Target, a putative addiction module antidote protein from Lysobacter pythonis (possibly one domain of it): MAGAFETDDSGFITRAKDLTQSGQAIADFMAGVFETNDSGFITRALGVVTRAKGMTRIAHETGLSQEQLCSSFNEDGNPTLRTMRVVMKALGIELTAKTAATH

Starting binder, a nanobody numbered sequentially along its chain: QVKLQESGGGLVQPGESLTLSCAVSVRISDLSSIGWYRQAPGKQREMVASIFSIGFIYYLDSVKGRFTVSRDNTKNTVKLQMNSLKPEDTAIYYCNARLLGGGGGYHYWGQGTQVTVSS

The predicted pose of the binder on its target:
């Protein structure tokens, strides 16, 4: 048995590489992810997208270490707003707001 | 554009199972997400289970372990297997899809199918 209890996201990362060819495709994917309102699902999804885009590239563009990126963007991560903002900008997407679905 | 047709709703007793099905008018590979929302009377619509384009699957916490969403890309169908149903699962269930591209979270909705779990 592998000693790590971490989820193997390698298949998702491979499939996400085409997604990361455009900021629009990343934005379309993340829009649905944000609608879950599930912080662990959101941080895991950003981790997959970040790794697919290139961990070294994102670390360089944000000034964060790869360790900071990995710890912030997994199912258990709790990134600061600043960390979210700089990573999303490096992915070519921006924070915005919309009304929640209501009656 | 995208047309979604649900089937499989009904009236069941607690602990029973139902399978919902959704026929999708476009290739599922052209969607950024496909899944199920529900709305109980007087409550806001909530995402129950969704499959995202890279294979990520979301489940609402209250249905995890009981519900399973799956897709068949060759038949252009999405199913929701609902096991161990509870009265709080009573709702209209909607199939929902979002297209790849277009820049927004543009939702396409089915007409809904009623699921009633009587106590």
């Amino acid at each position: 048995m592998a000693g790590a209890f971490e989820t193997d996201d390698s298949g998702f990362i491979t499939r996400a590489k085409d997604l990361t060819q455009s900021g629009q495709a990343i934005a379309d994917f993340m829009a649905g992810v944000f609608e879950t309102n599930d912080s662990g699902f959101i941080t895991r999804a950003l981790g997959v997208v970040t790794r697919a885009k290139g961990m070294t590239r994102i670390a360089h563009e944000t000034g964060l270490s790869q360790e900071q990126l990995c710890s912030s963007f997994n199912e258990d991560g709790n990134p600061t707003l600043r960390t979210m903002r700089v990573v999303m900008k490096a992915l070519g997407i921006e924070l915005t707001a919309k009304t929640a679905a209501t009656h | 554009q995208v047309k979604l047709q649900e089937s499989g709703g009904g009236l069941v007793q607690p602990g029973e199972s139902l399978t919902l099905s959704c026929a999708v008018s476009v290739r599922i590979s052209d969607l950024s997400s496909i899944g199920w929302y529900r709305q109980a009377p007087g409550k806001q619509r909530e995402m129950v289970a969704s499959i995202f384009s890279i294979g990520f699957i979301y489940y609402l916490d209250s249905v995890k372990g009981r519900f399973t969403v799956s897709r068949d890309n060759t038949k252009n169908t999405v199913k929701l297997q609902m096991n161990s149903l509870k009265p709080e699962d009573t709702a209209i269930y909607y199939c929902n899809a979002r297209l790849l591209g277009g820049g927004g979270g543009y939702h396409y909705w089915g007409q809904g199918t009623q699921v009633t779990v009587s106590s």

The site is mostly helical. The nanobody's CDR2 covers a largely hydrophobic patch that includes target Phe12, Phe29, Phe41 and Val48, while CDR3 hydrogen-bonds to target Asp28 and Glu35. Every structure and binding change here is a computed prediction, not an experimental observation.

All substitutions are in the binder, and each round starts from the best design so far.

## Round 1: position 56

Phe56→Met changes a CDR2 residue that packs against target Phe12, Phe41, Arg44, Ala45 and Val48. The variant outperforms the starting design in silico and is carried forward. Methionine keeps the same partners, so the contacts alone do not explain the gain. Its flexible chain may fit the patch more comfortably than a rigid ring.

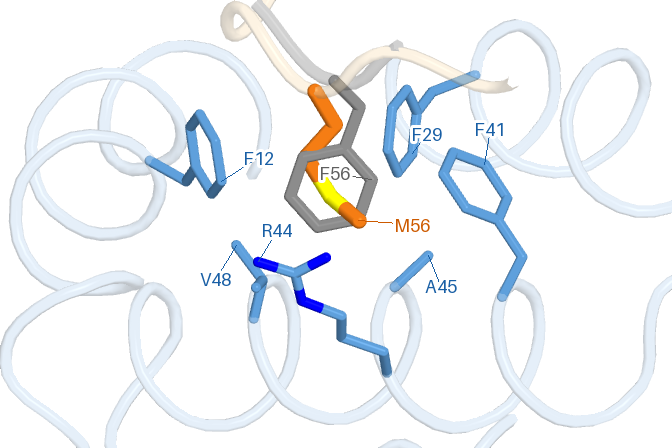
Phe56→Met among target Phe12, Phe41, Arg44 and Val48, with the old side chain gray, the new one orange and target residues blue. The close-ups each come from a single predicted structure, whose polar contacts are dashed; some don't hold up in repeat predictions, and the text doesn't count them.

## Round 2: positions 56, 58 and 98

Met56→Gln, Tyr58→Met and Arg98→Tyr come together. Met56 sits in the hydrophobic patch, Tyr58 lies against target Thr36, Asp38 and Phe41, and Arg98 in CDR3 forms a salt bridge with target Glu35. Predicted affinity is far lower. The model cannot place this variant reliably, though a polar amide in the patch and the lost charge are both plausible causes.

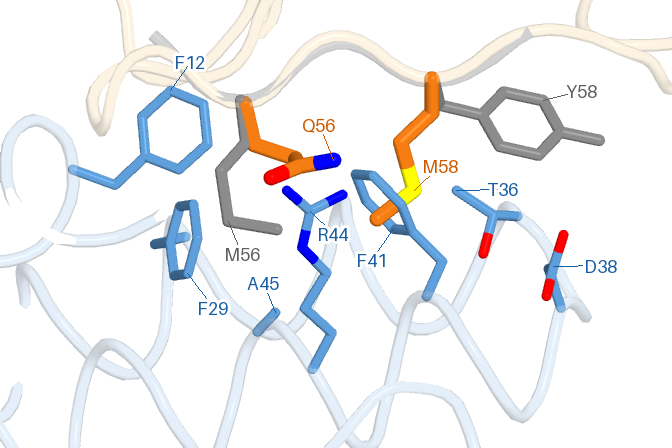
Met56→Gln and Tyr58→Met laid onto the earlier pose, near target Phe12, Thr36 and Phe41.

## Round 3: positions 32, 52 and 58

This round combines Ser32→His in CDR1 with Phe52→Gln and Tyr58→Thr in CDR2. Ser32 only grazes target Asp28, Phe52 packs against target Phe29, Gly32, Val33, Thr36 and Phe41, and Tyr58 adjoins it on the same surface. The variant underperforms badly in silico. Again no dependable pose emerges. Replacing both rings with smaller polar groups probably removes much of the packing around target Phe41.

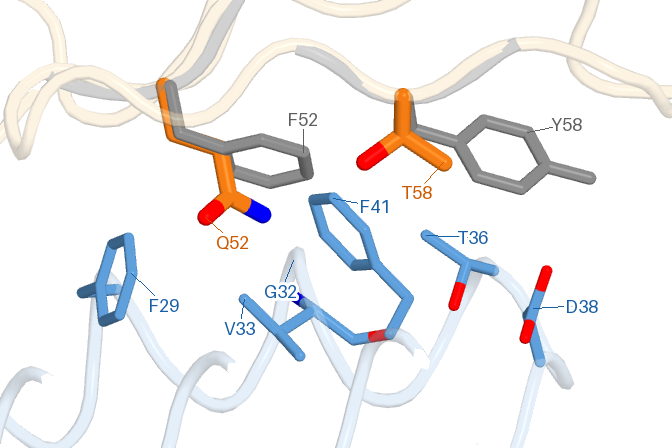
Phe52→Gln and Tyr58→Thr laid onto the earlier pose, beside target Phe29, Thr36 and Phe41.

## Round 4: positions 52, 54 and 107

The substitutions are Phe52→Val, Ile54→Tyr and His107→Asn. Phe52 spans the surface between target Phe29 and Phe41. Ile54 touches target Arg15, Ala16 and Phe29 and makes a backbone hydrogen bond to Arg15, while His107 in CDR3 hydrogen-bonds to target Glu35.

The result is a far lower predicted affinity. In a shifted pose, Val52 reaches only target Phe29 and Phe41, and Tyr54 rests on target Arg15 and Leu19 without the backbone bond. Asn107 still bonds to target Glu35, so the CDR2 changes look the likelier cause.

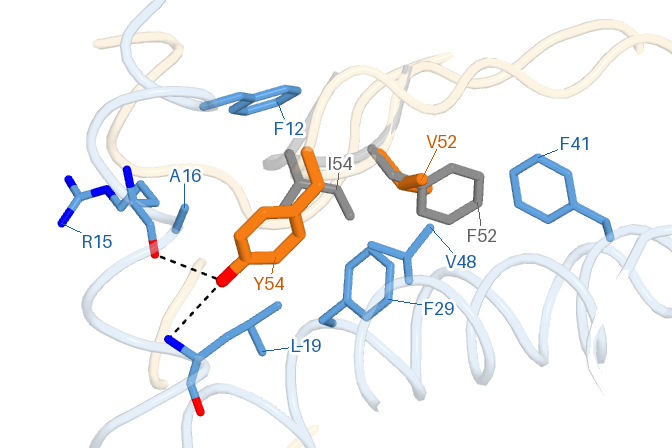
Phe52→Val and Ile54→Tyr near target Arg15, Leu19, Phe29 and Phe41, with the old binder laid onto the new pose.

## Round 5: position 54

Ile54→Leu alone moves the branch point of the side chain that meets target Arg15, Ala16 and Phe29. It underperforms in silico. The pose shifts, and Leu54 reaches target Val48 and Val49 but leaves Arg15, which bonds to the backbone of binder Ser29 instead. Binder Met56 also loses target Phe12. Shape appears to matter here, since the two side chains are similarly hydrophobic.

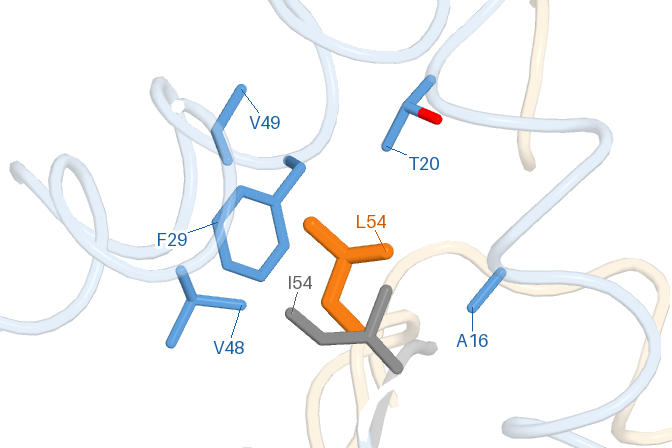
Ile54→Leu near target Ala16, Phe29, Val48 and Val49, with the old binder laid onto the new pose.

## Round 6: positions 99, 100 and 101

Leu99→Arg, Leu100→Val and Gly101→Ile alter a stretch of CDR3. Leu99 has no stable target contact, Leu100 brushes target Asp28, and the Gly101 backbone hydrogen-bonds to that aspartate. Predicted affinity is higher, and all three substitutions are carried forward with Met56.

Val100 packs against target Asp28, while Arg99 and Ile101 make no lasting contact. The pose shifts, bringing binder Ile54 onto target Leu19 and taking binder Phe52 off target Phe29. A reshaped loop may seat the nanobody better, but no single substitution can be credited.

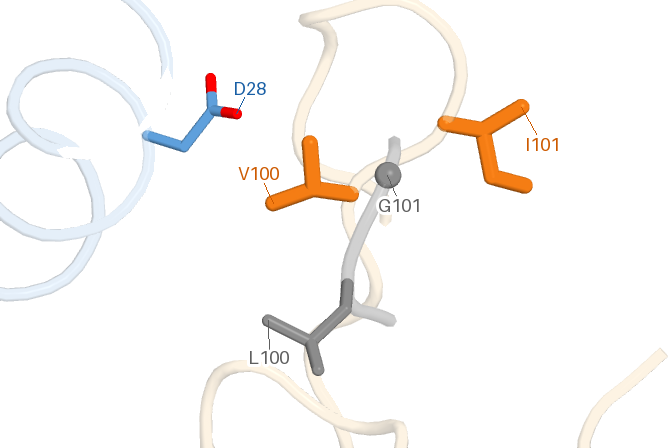
Leu100→Val and Gly101→Ile beside target Asp28, with the old binder laid onto the new pose.

## Round 7: position 54

Ile54→Leu is tried with the new CDR3, where Ile54 touches target Arg15, Ala16, Leu19 and Phe29. Predicted affinity is lower here too. As the pose moves, Leu54 again gives up target Arg15 and gains target Val48, and binder Met56 loses target Phe12. The repetition suggests that isoleucine seats CDR2 better.

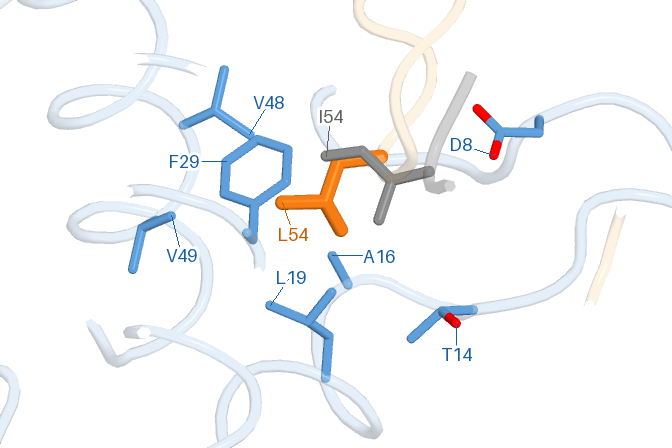
Ile54→Leu among target Ala16, Leu19, Phe29 and Val48.

## Round 8: position 52

Phe52→Met replaces the ring now lying on target Gly32, Val33, Thr36 and Phe41. Predicted affinity is essentially unchanged, and Phe52 stays. Methionine trades target Thr36 for Phe29 and keeps the rest, suggesting that a long hydrophobic side chain can serve without being aromatic.

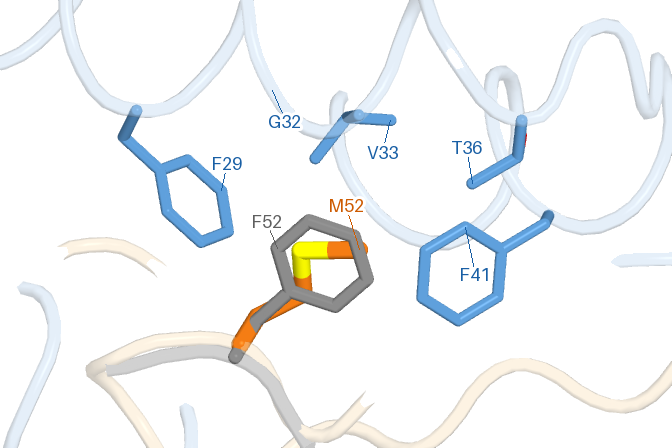
Phe52→Met against target Phe29, Gly32, Val33 and Phe41.

## Round 9: positions 52, 54 and 58

Phe52→Ile, Ile54→Leu and Tyr58→Met change CDR2 residues that together cover the target from Arg15 to Asp38 and Phe41. In silico, the variant underperforms by a wide margin. Ile52 loses target Gly32 and Val33, Met58 keeps the tyrosine's partners, and Leu54 loses target Leu19 but this time retains the bond to Arg15. Thinner packing at position 52 may add to the cost of leucine seen earlier.

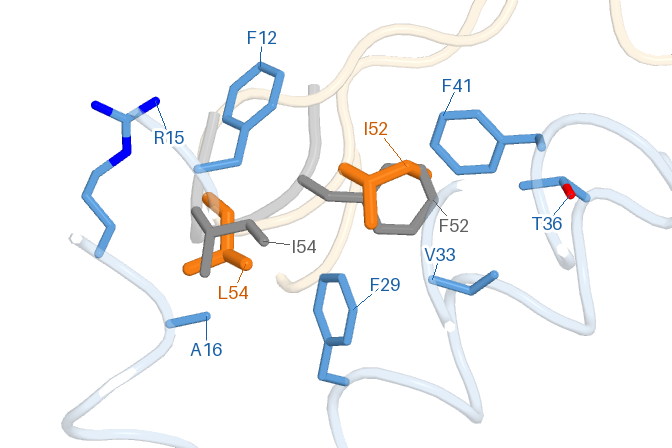
Phe52→Ile and Ile54→Leu near target Arg15, Phe29, Thr36 and Phe41.

## Round 10: positions 55, 98 and 100

Gly55→Trp, Arg98→Trp and Val100→Lys are made together. Gly55 in CDR2 lightly touches target Phe12 and Arg15, and Val100 rests on target Asp28. Arg98 now packs on target Ala31 and Gly32, bonds to the Asp28 backbone and pairs with Glu35.

Predicted affinity is much lower. Trp98 keeps the packing but neither polar interaction, and Lys100 packs on target Asp28 without a salt bridge. Trp55 makes broad hydrophobic contact, yet binder Ile54 loses target Leu19 and binder Met56 loses target Val48, so its bulk may crowd its neighbors.

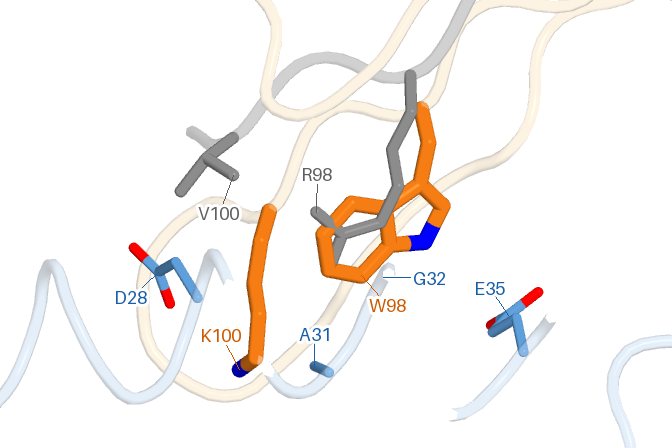
Arg98→Trp and Val100→Lys near target Asp28, Ala31, Gly32 and Glu35.

## Round 11: positions 52, 55 and 58

Next are Phe52→Ile, Gly55→Ala and Tyr58→Phe. Both original rings meet target Thr36 and Phe41, while Gly55 sits at the edge of target Phe12 and Arg15. This combination underperforms heavily in silico. Ile52 trades target Thr36 for Phe29, Ala55 also touches Phe29, and Phe58 keeps the tyrosine's partners. The unchanged binder Ile54 loses target Ala16, Leu19 and its bond to Arg15, hinting that the loop relies on glycine's backbone freedom.

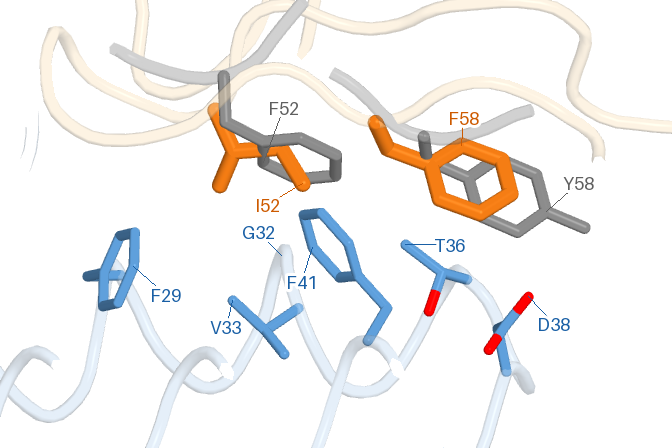
Phe52→Ile and Tyr58→Phe near target Phe29, Thr36, Asp38 and Phe41.

## Round 12: position 100

Val100→Ser puts a small polar residue where valine packs on target Asp28. The variant performs about the same in silico, so Val100 remains. Serine keeps that contact, and hydrophobicity seems unimportant here. Binder Arg98 loses its bond to the target Asp28 backbone and binder Ile54 loses target Leu19, suggesting that neither contact is essential.

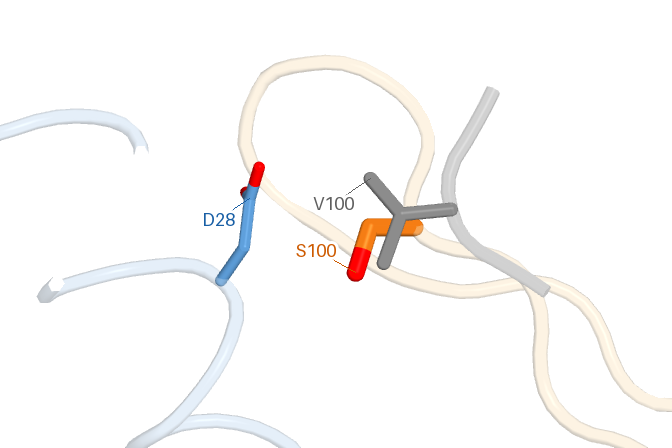
Val100→Ser beside target Asp28.

## Round 13: positions 52, 58 and 98

Phe52→Tyr, Tyr58→His and Arg98→Lys affect the rings over target Thr36 and Phe41 and the salt bridge to target Glu35. Predicted affinity falls far below that of the best design so far. His58 gains a hydrogen bond to target Asp38, but Tyr52 loses target Val33 and Thr36. Lys98 scarcely reaches target Glu35, and binder His107 loses its bond there too. Positive charge may not suffice without arginine's reach and geometry.

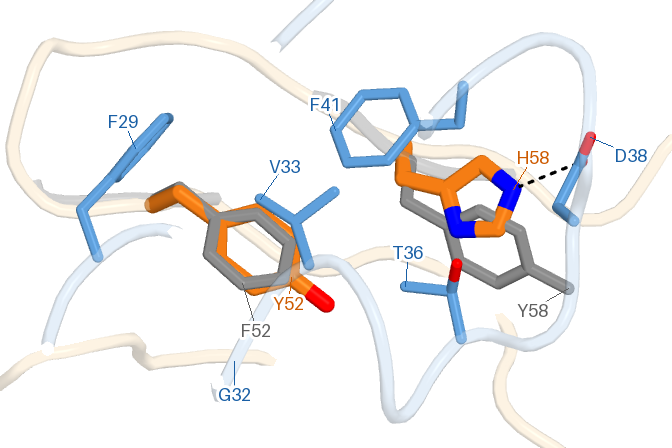
Phe52→Tyr and Tyr58→His near target Phe29, Asp38 and Phe41.

## Round 14: position 98

Arg98→Trp alone replaces the residue that engages target Asp28, Ala31, Gly32 and Glu35. It underperforms in silico. Tryptophan only skims target Asp28 and Gly32, and losing the salt bridge on this acidic face is a likely reason. The drop is smaller than in round 10, so the other substitutions there probably add a cost.

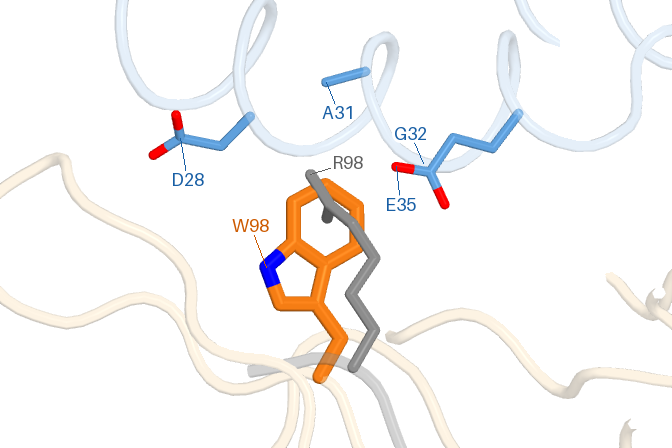
Arg98→Trp near target Asp28, Ala31, Gly32 and Glu35.

## Round 15: position 57

Ile57→Arg changes a CDR2 residue in marginal contact with target Phe41. Predicted affinity holds level, and Ile57 is retained. Arginine makes the same faint contact, consistent with a peripheral position that can accept a charge.

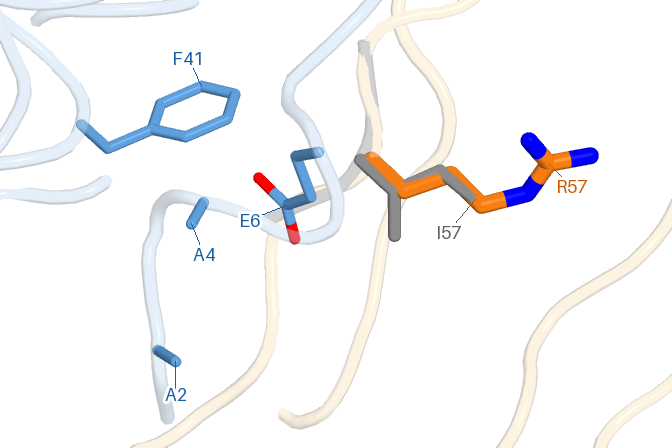
Ile57→Arg with target Ala2, Ala4, Glu6 and Phe41.

## Round 16: positions 57, 58 and 98

Ile57→Tyr, Tyr58→Phe and Arg98→Tyr are combined. Ile57 grazes target Phe41, Tyr58 covers target Thr36, Asp38 and Phe41, and Arg98 pairs with target Glu35. The variant has a much lower predicted affinity. Contacts at 57 and 58 are unchanged, but Tyr98 makes no polar bonds and binder Met56 loses target Val48. The missing arginine probably contributes, and the tyrosine hydroxyl lost at 58 may as well.

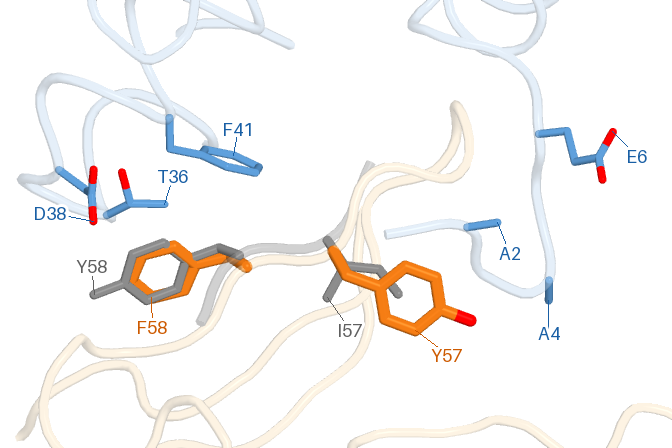
Ile57→Tyr and Tyr58→Phe near target Thr36, Asp38 and Phe41.

## Round 17: positions 52, 53 and 107

The substitutions are Phe52→Asn, Ser53→Leu and His107→Arg. Phe52 covers target Gly32, Val33, Thr36 and Phe41, Ser53 brushes target Phe29, and His107 hydrogen-bonds to target Glu35. Predicted affinity is lower. Arg107 forms a salt bridge with target Glu35, but Asn52 touches only target Phe29 and Leu53 has no consistent contact. The new charge pair apparently does not make up for the lost packing.

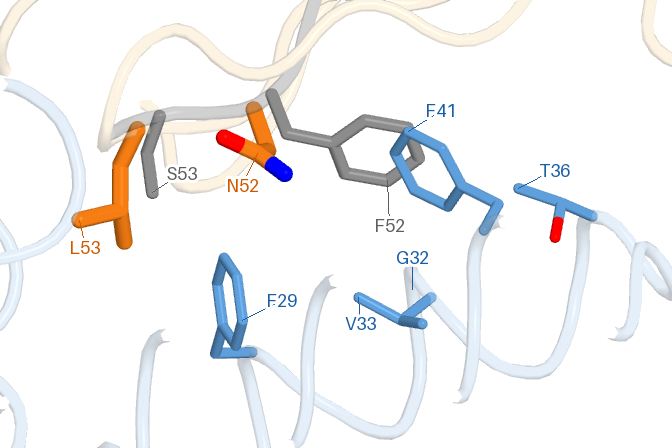
Phe52→Asn and Ser53→Leu near target Phe29, Gly32, Val33 and Phe41.

## What the target wants

The best design overall comes from round 6 and carries Phe56→Met, Leu99→Arg, Leu100→Val and Gly101→Ile. Its predicted affinity is far higher than that of the starting design, and its interface is modelled with confidence.

Final sequence: QVKLQESGGGLVQPGESLTLSCAVSVRISDLSSIGWYRQAPGKQREMVASIFSIGMIYYLDSVKGRFTVSRDNTKNTVKLQMNSLKPEDTAIYYCNARRVIGGGGYHYWGQGTQVTVSS

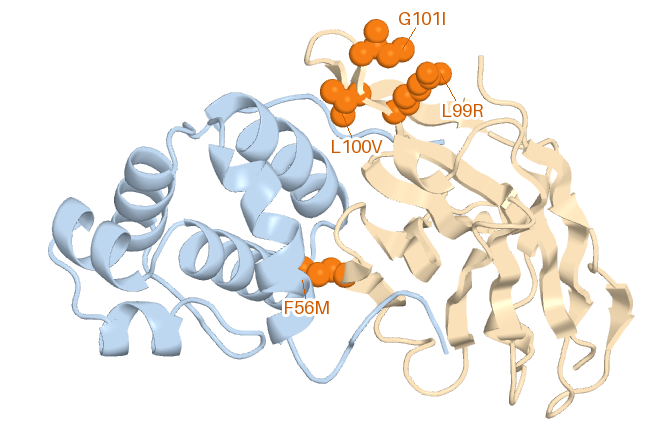
The final complex, with the target pale blue, the binder pale orange and side chains that differ from the start as orange spheres.

The predictions favor a closely fitted hydrophobic CDR2. That means phenylalanine or methionine at binder position 52 over target Gly32, Val33 and Phe41, isoleucine at 54 beside target Arg15, and methionine at 56 between target Phe12, Phe41 and Val48. Binder Gly55 and Tyr58 look worth keeping, although neither is changed on its own.

On the acidic side, they favor binder Arg98 paired with target Glu35, supported by a hydrogen-bond donor such as binder His107. The binder's Arg99, Val100 and Ile101 are favored as a set, with serine also tolerated at 100, and position 57 accepts isoleucine or arginine.

The predictions argue against leucine at binder position 54 and tryptophan at 98. Less certainly, because the evidence comes from combined substitutions, they disfavor short or polar side chains at 52, glutamine at 56, added bulk at 55, and lysine or tyrosine at 98.